# Tuning a helical minibinder for a cysteine rich repeat protein

The target is a cysteine rich repeat protein from Betaproteobacteria, possibly one domain of it: MKILIYLFLGLGQFVIQTAWANDAACFSIHDPDRKNVCLAMSKKQNSYCYSVKDHDTKNMCLANVMAQQSYCHSIKSHDMKQQCLAQVK

The starting binder has 94 residues: DKDEIIKIYIIIQIILQILMILIKKLVDKIQEIIMQRFNRLNEEQEDDDDDEERDKRQKIVNYIQEKLDKKGQRIALILQEIQIILMFIFLELL

Backbone model:
């Protein structure tokens, strides 16, 4: 019992620190569109996708974050659209 | 008395862990609200002549987002250091 409680506390610390580290890595990206895609994926927040300027990148971001293939169909580039449809479940 | 010390240690560690989770959730929520406001302003002022203004706002928003992330991470690290210090004190009491 007591040993299991210590293991849960240790696992909780690891999860929290990993979440902060993932976000920090995204903030080091210089390109604003790539930074916003990174933050959207790391935080699971579509608001960062809407800040992306490039139309096809924005829809790819939204499709992945929201897990909706409908956003893939809005992509104009054929190659990017097919990639989106293949990877978004 | 060892049972009482163990109970107090566990309760304090759980409270600290909850505080770290709440700090992360609070920072994420504030950052989400700022991004939603930024996106709404871009929609209201989306004119062909305003791309430079959007880029300036993007730069300011990115700076604010990064500062919030660093402050939240610093607070979380301080709480983690307190947890580690309390662990060493607990080991000395046993």
């Amino acid at each position: 019992m007591k040993i299991l409680i210590y293991l849960f506390l240790g696992l909780g610390q690891f999860v929290i620190q990993t979440a902060w580290a993932n976000d920090a890595a995204c903030f080091s990206i210089h390109d604003p569109d790539r930074k916003n895609v990174c933050l959207a994926m790391s935080k699971k927040q579509n608001s960062y996708c809407y800040s992306v300027k490039d139309h096809d990148t924005k829809n790819m971001c939204l499709a992945n974050v929201m897990a909706q293939q409908s956003y893939c169909h809005s992509i104009k580039s054929h190659d990017m659209k097919q990639q989106c449809l293949a990877q978004v479940k | 008395d060892k049972d009482e010390i163990i109970k107090i240690y566990i309760i304090i560690q759980i409270i600290l862990q909850i505080l770290m989770i709440l700090i992360k959730k609070l920072v994420d929520k504030i950052q989400e609200i700022i991004m939603q406001r930024f996106n709404r302003l871009n929609e209201e002022q989306e004119d062909d002549d305003d791309d430079e203004e959007r880029d300036k706002r993007q730069k300011i928003v990115n700076y604010i987002q990064e500062k919030l992330d660093k402050k939240g991470q610093r607070i979380a690290l301080i709480l983690q250091e307190i947890q580690i210090i309390l662990m060493f004190i607990f080991l000395e009491l046993l």

The site is mostly helical. The binder's first helix runs along target L9, I16 and W20 toward K43, Y48 and S51. Its second returns from target K53 past F27, W20 and Q17. Every structure here is computed, and each outcome reflects a model's assessment of the interface, not a measurement.

Mutations are always in the binder, and each variant is compared with the working design, the best so far.

## D to E at position 28, F to Y at position 90

In the first helix, D28 forms a salt bridge with target K43; in the second, F90 has no lasting partner. Could these mutations cost some grip?

Yes, the predicted grip loosens, so neither stays. Y90 only grazes the target, while E28 loses the bridge, perhaps because its extra length misplaces the charge.

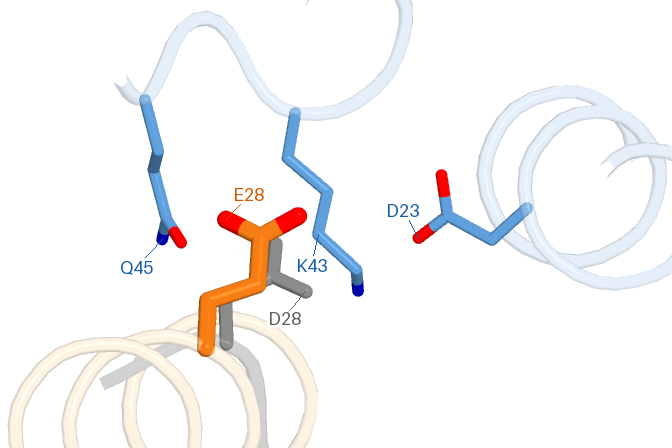
D to E at position 28 (old side chain gray, new orange), with target D23, K43 and Q45 in blue. The close-ups each come from a single predicted structure, whose polar contacts are dashed; the discussion ignores those that don't recur across predictions.

## N to Y at position 39, A to G at position 76

N39 hydrogen-bonds to target S47 and S51, and A76 rests against target W20. Is this variant an upgrade?

No, it is a large predicted downgrade. Y39 still meets target Y50 but loses both bonds, and G76 leaves target W20. Either loss could matter, and glycine may also destabilize the helix.

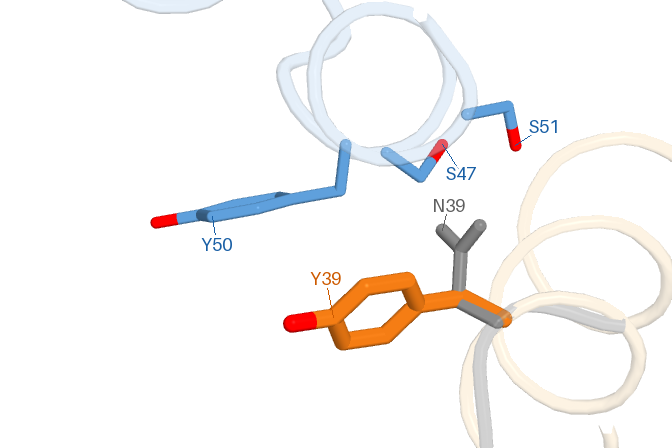
N to Y at position 39, with target S47, Y50 and S51.

## D to E at position 3, F to L at position 90

Near the binder's ends, neither D3 nor F90 holds the target. If you ordered this variant, should you expect better or worse binding?

Neither; the prediction is about the same, and the working design stands. Both replacements also stay unengaged.

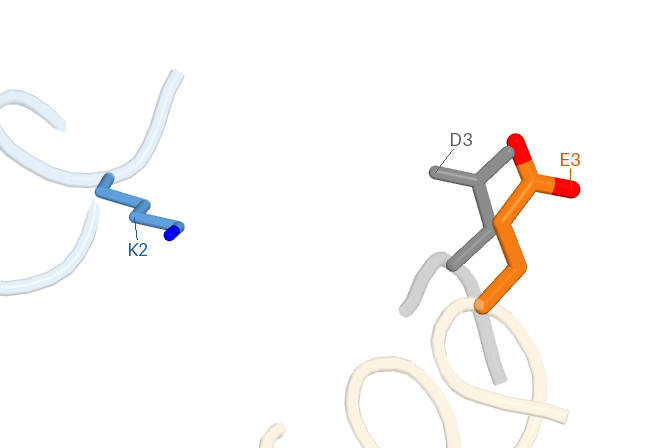
D to E at position 3, with target K2.

## Q to W at position 31, R to S at position 54

Q31 hydrogen-bonds to target K43, and R54 to the backbone of target S51. Is this variant stronger or weaker?

Far weaker, in the prediction. No reliable bound arrangement emerges, so contacts cannot explain why.

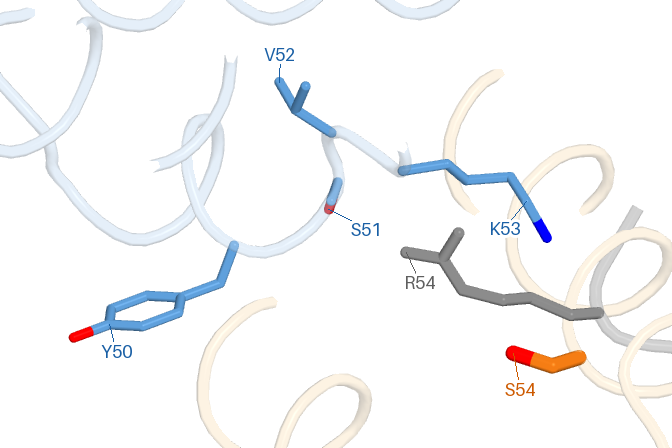
R to S at position 54, with target Y50 through K53.

## K to D at position 7, Q to A at position 65

K7 has no regular partner, while Q65 lies against target F27. Do these mutations leave affinity unchanged?

No, predicted affinity increases, and both are kept. D7 forms a salt bridge with target K2, A65 still meets target F27, and D69 gains a bridge to target K43. The new charge pairs plausibly help, though neither mutation is tested alone.

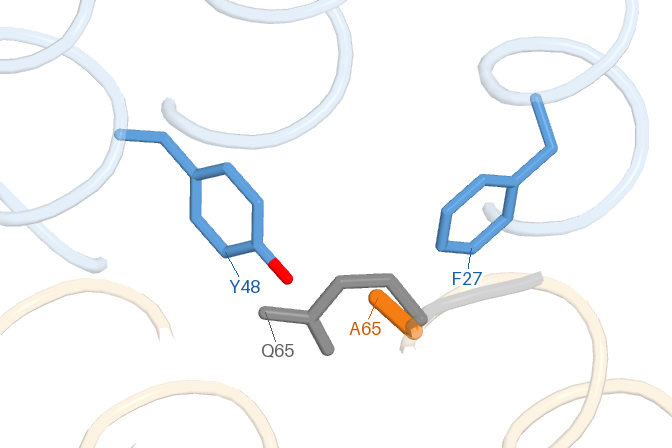
Q to A at position 65, with target F27 and Y48.

## Q to M at position 13, E to L at position 66

Q13 touches target L9, and E66 touches target F27. Could these replacements cost some grip?

Yes, the modelled grip loosens. Both keep their partners, but N62 leaves target K35 and D69 loses its bridge, so the harm may be indirect.

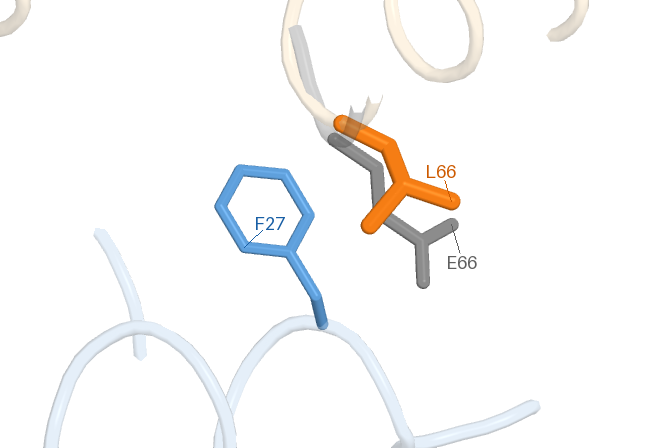
E to L at position 66, with target F27.

## D to E at position 69, Q to M at position 73

Both second-helix residues lean on target W20, and D69 also pairs with target K43. Is this an upgrade?

No, more of a predicted sidegrade, and it is not kept. E69 and M73 preserve those contacts, which probably explains the tie.

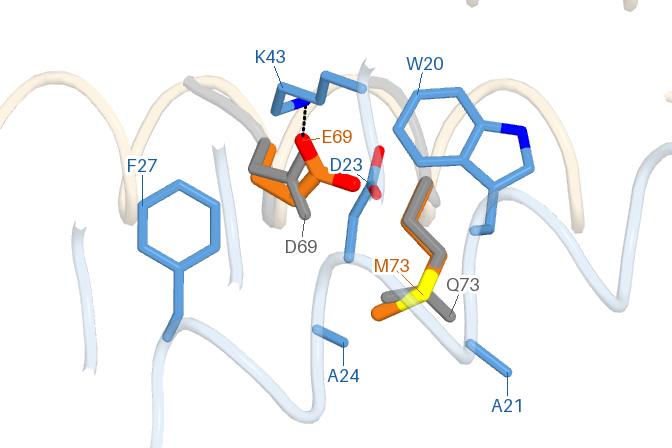
D to E at position 69 and Q to M at position 73, with target W20, F27 and K43.

## Q to Y at position 58, D to Q at position 69

Q58 brushes target P32, while D69 bridges to target K43 but sits near the negative target D23. Should you expect better or worse binding?

Better; predicted binding improves, and both join the working design. Y58 settles against target P32, and Q69 touches target D23 while hydrogen-bonding to target K43. Ring packing, relief of repulsion, or both may contribute.

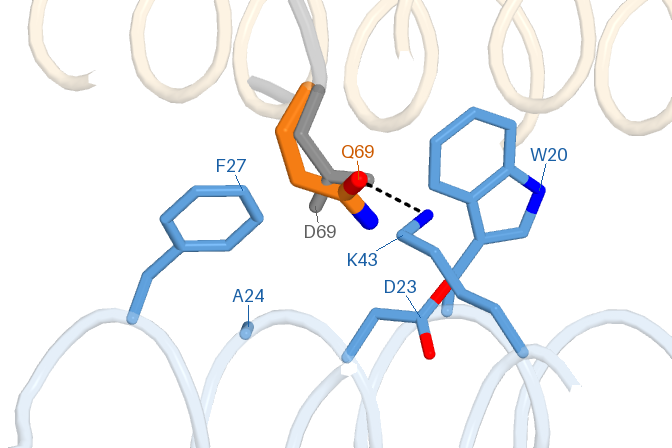
D to Q at position 69, with target W20, D23, F27 and K43.

## I to Y at position 23, K to L at position 24

Both first-helix residues contact target W20, and K24 forms a salt bridge with target D23. Is this variant stronger or weaker?

It is predicted to be much weaker, with no dependable placement on the target. Leucine cannot supply the bridge and tyrosine might crowd the site, but both explanations are conjecture.

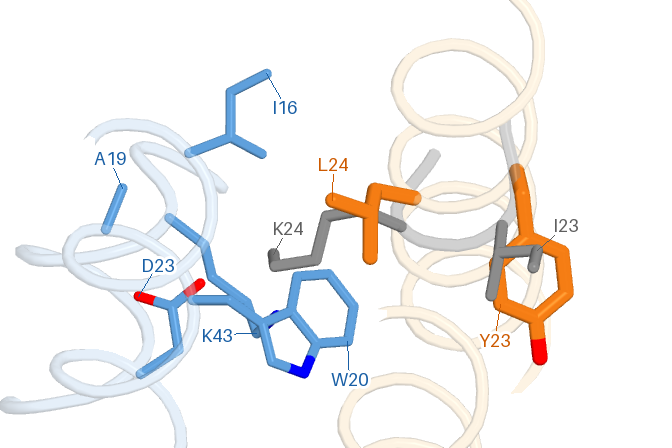
I to Y at position 23 and K to L at position 24, with target W20 and D23.

## I to V at position 10, Q to L at position 31

I10 sits against target K2 and Y6, and Q31 bonds to target K43. Does affinity stay intact?

No, computed affinity drops. V10 shifts to target I5, and L31 merely skims target K43 and Y48. Leucine's inability to make the hydrogen bond may be part of the cost.

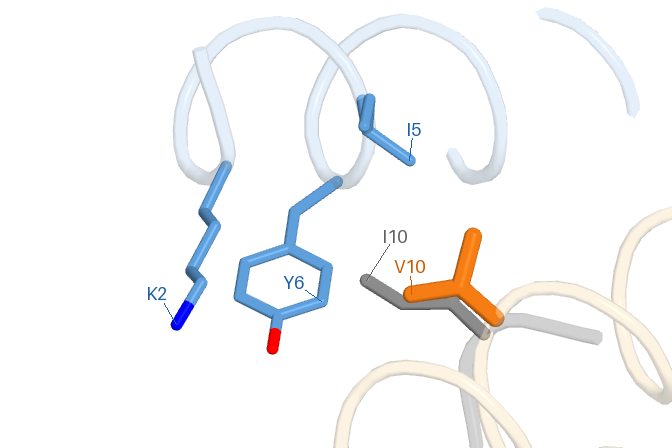
I to V at position 10, with target K2, I5 and Y6.

## M to Q at position 35, L to K at position 77

M35 rests on target Y48, and L77 grazes target Q17. Could this pair cost some grip?

No, the predicted grip stays about as before, and neither is adopted. K77 has no partner. Q35 adds a hydrogen bond to target S51, possibly offset by D55 losing its bridge to target K53.

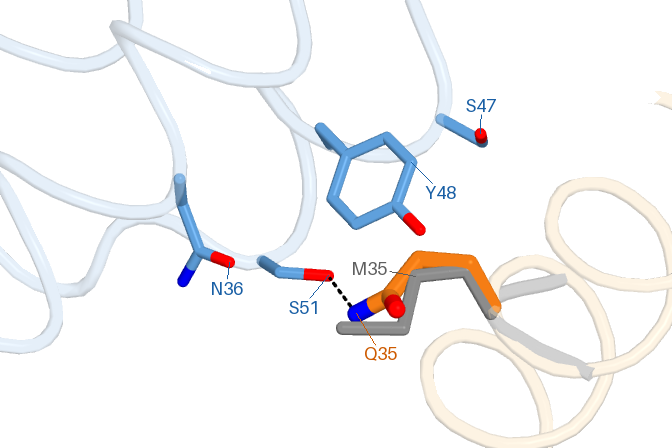
M to Q at position 35, with target S47, Y48 and S51.

## I to E at position 6, E to Q at position 32

I6 touches target K2, and E32 touches Q45 in a target loop. Is this an upgrade?

Yes, a predicted upgrade, and both carry forward. Q32 keeps its partner, while E6 adds a salt bridge to target K2 and a hydrogen bond to target Y6. An acid seems suited to these two hydrogen-bond donors, although the gain belongs to the pair.

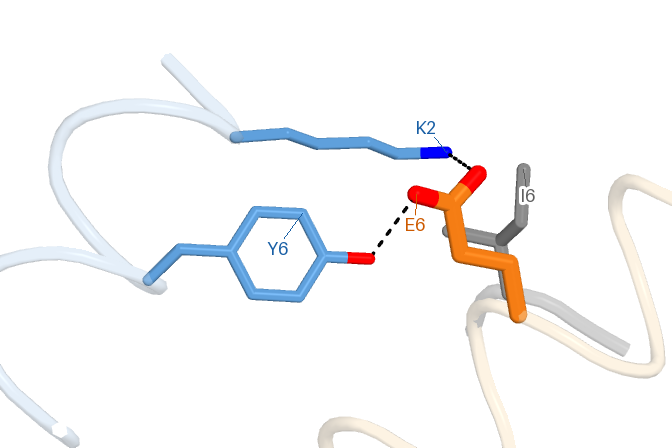
I to E at position 6, with target K2 and Y6.

## E to L at position 6, Q to F at position 31

E6 holds target K2 and Y6, and Q31 bonds to target K43. If you ordered this variant, would it bind better or worse?

Much worse, the model predicts. F31 packs among target F27, K43 and Y48, but neither it nor Q69 hydrogen-bonds to that lysine now, and L6 makes no polar bonds. Added packing apparently cannot repay these losses.

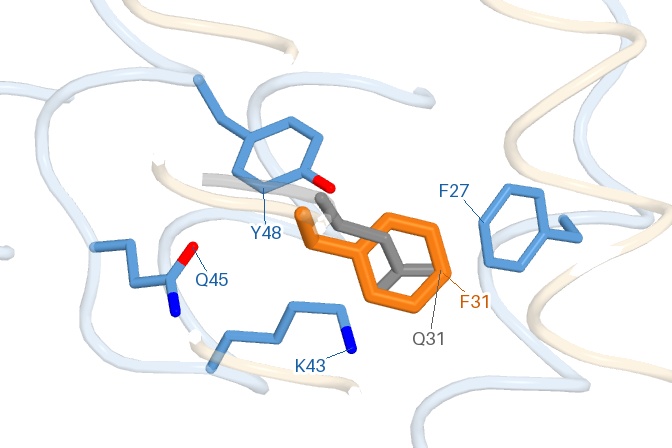
Q to F at position 31, with target F27, K43 and Y48.

## M to E at position 35, Q to R at position 73

M35 contacts target Y48, and Q73 contacts target W20. Is this variant stronger or weaker?

Far weaker, as modelled. R73 adds a bond to the backbone of target W20, but E35 leaves target Y48, and binder D28, F38 and N39 each lose a contact. The new charges may shift the first helix.

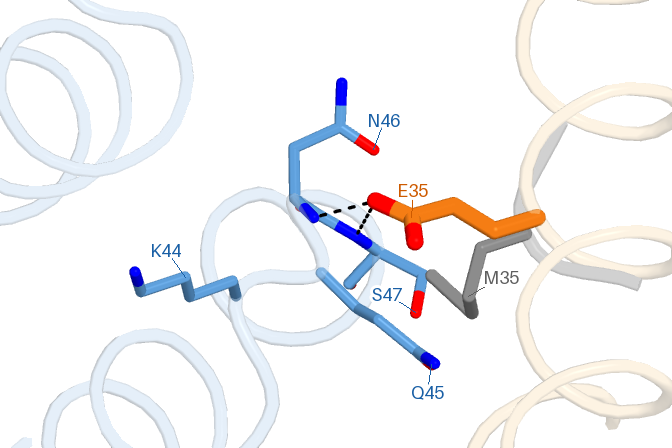
M to E at position 35, with the old binder overlaid on the new pose beside target Q45 and S47.

## Q to E at position 32, L to M at position 77

Q32 meets target Q45, and L77 hardly reaches target Q17. Does affinity stay intact?

Yes, predicted affinity holds, and the working design stands. Both replacements keep similar contacts. Since position 32 reverts without evident cost, E6 probably drives the earlier gain.

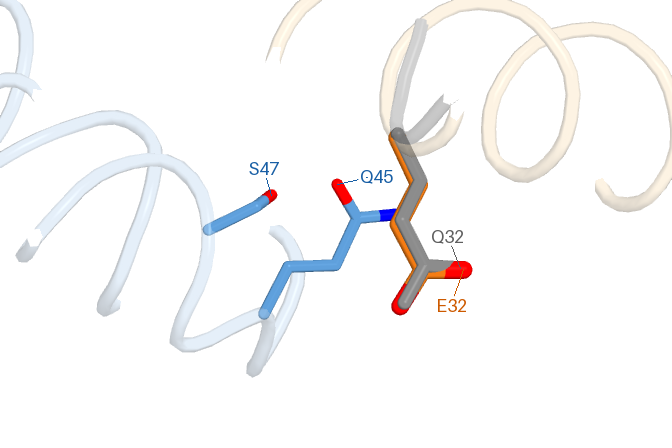
Q to E at position 32, with target Q45 and S47.

## D to N at position 7, Q to P at position 17

D7 pairs with target K2, and binder Q17 hydrogen-bonds to the backbone of target L9. Could these mutations cost some grip?

Yes, the computed grip loosens. N7 loses the bridge, and P17 only brushes target I16. Either lost bond could matter, and proline may also distort the first helix.

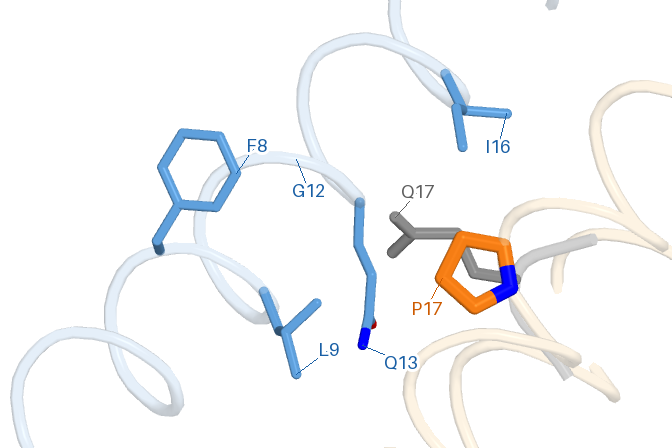
Q to P at position 17, with target L9, G12 and I16.

## N to M at position 62, Q to E at position 69

N62 skims target F27 and K35, and Q69 bonds to target K43. Is this an upgrade?

No, it is a predicted sidegrade and is set aside. M62 nestles against target K35, L39 and Y48, and E69 bridges to target K43. Renewed repulsion from target D23 may cancel these gains.

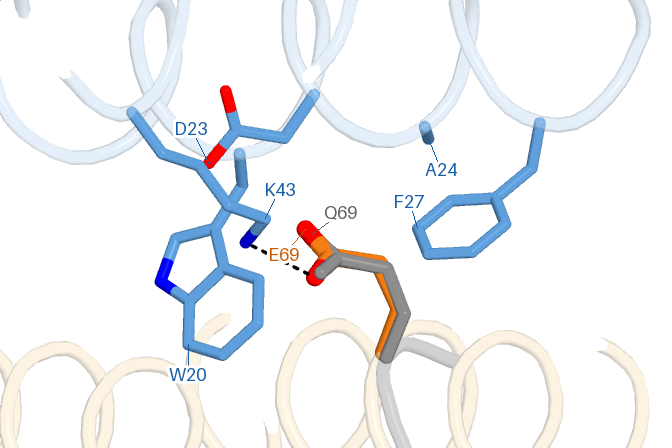
Q to E at position 69, with target W20, D23, F27 and K43.

## What this target wants

The best design carries E6, D7, Q32, Y58, A65 and Q69, and is predicted to bind far better than the start: DKDEIEDIYIIIQIILQILMILIKKLVDKIQQIIMQRFNRLNEEQEDDDDDEERDKRYKIVNYIAEKLQKKGQRIALILQEIQIILMFIFLELL

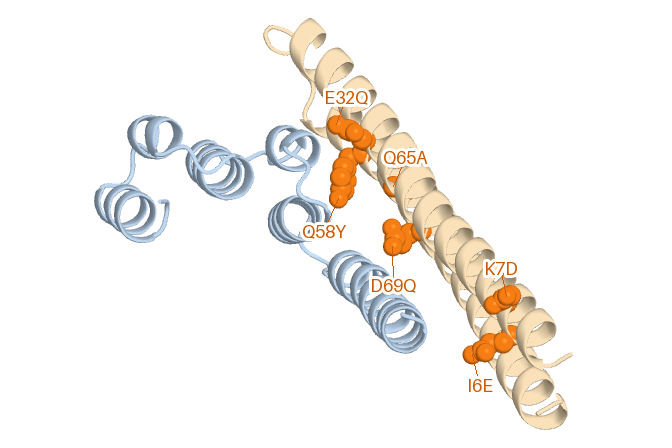
The final complex, with the target pale blue, the binder pale orange and changed side chains as orange spheres.

The predictions favor a packed center flanked by polar bonds. Binder M20 and I21 cover target I16, while I23, V27 and A76 surround target W20. The preferred design places acids at positions 6 and 7 for target K2, lysine at 24 for target D23, and aspartate at 28 with glutamines at 31 and 69 for target K43. It also has tyrosine at 58 against target P32, alanine at 65 against target F27, and hydrogen bonds from N39 and R54 to target S51.

The predictions disfavor hydrophobic replacements for bonded polar residues, especially Q31, where every variant tried fares worse. Proline at 17, glycine at 76, and glutamate at 35 with arginine at 73 also appear in losing variants. Because the mutations come in pairs, each single-position preference remains an inference.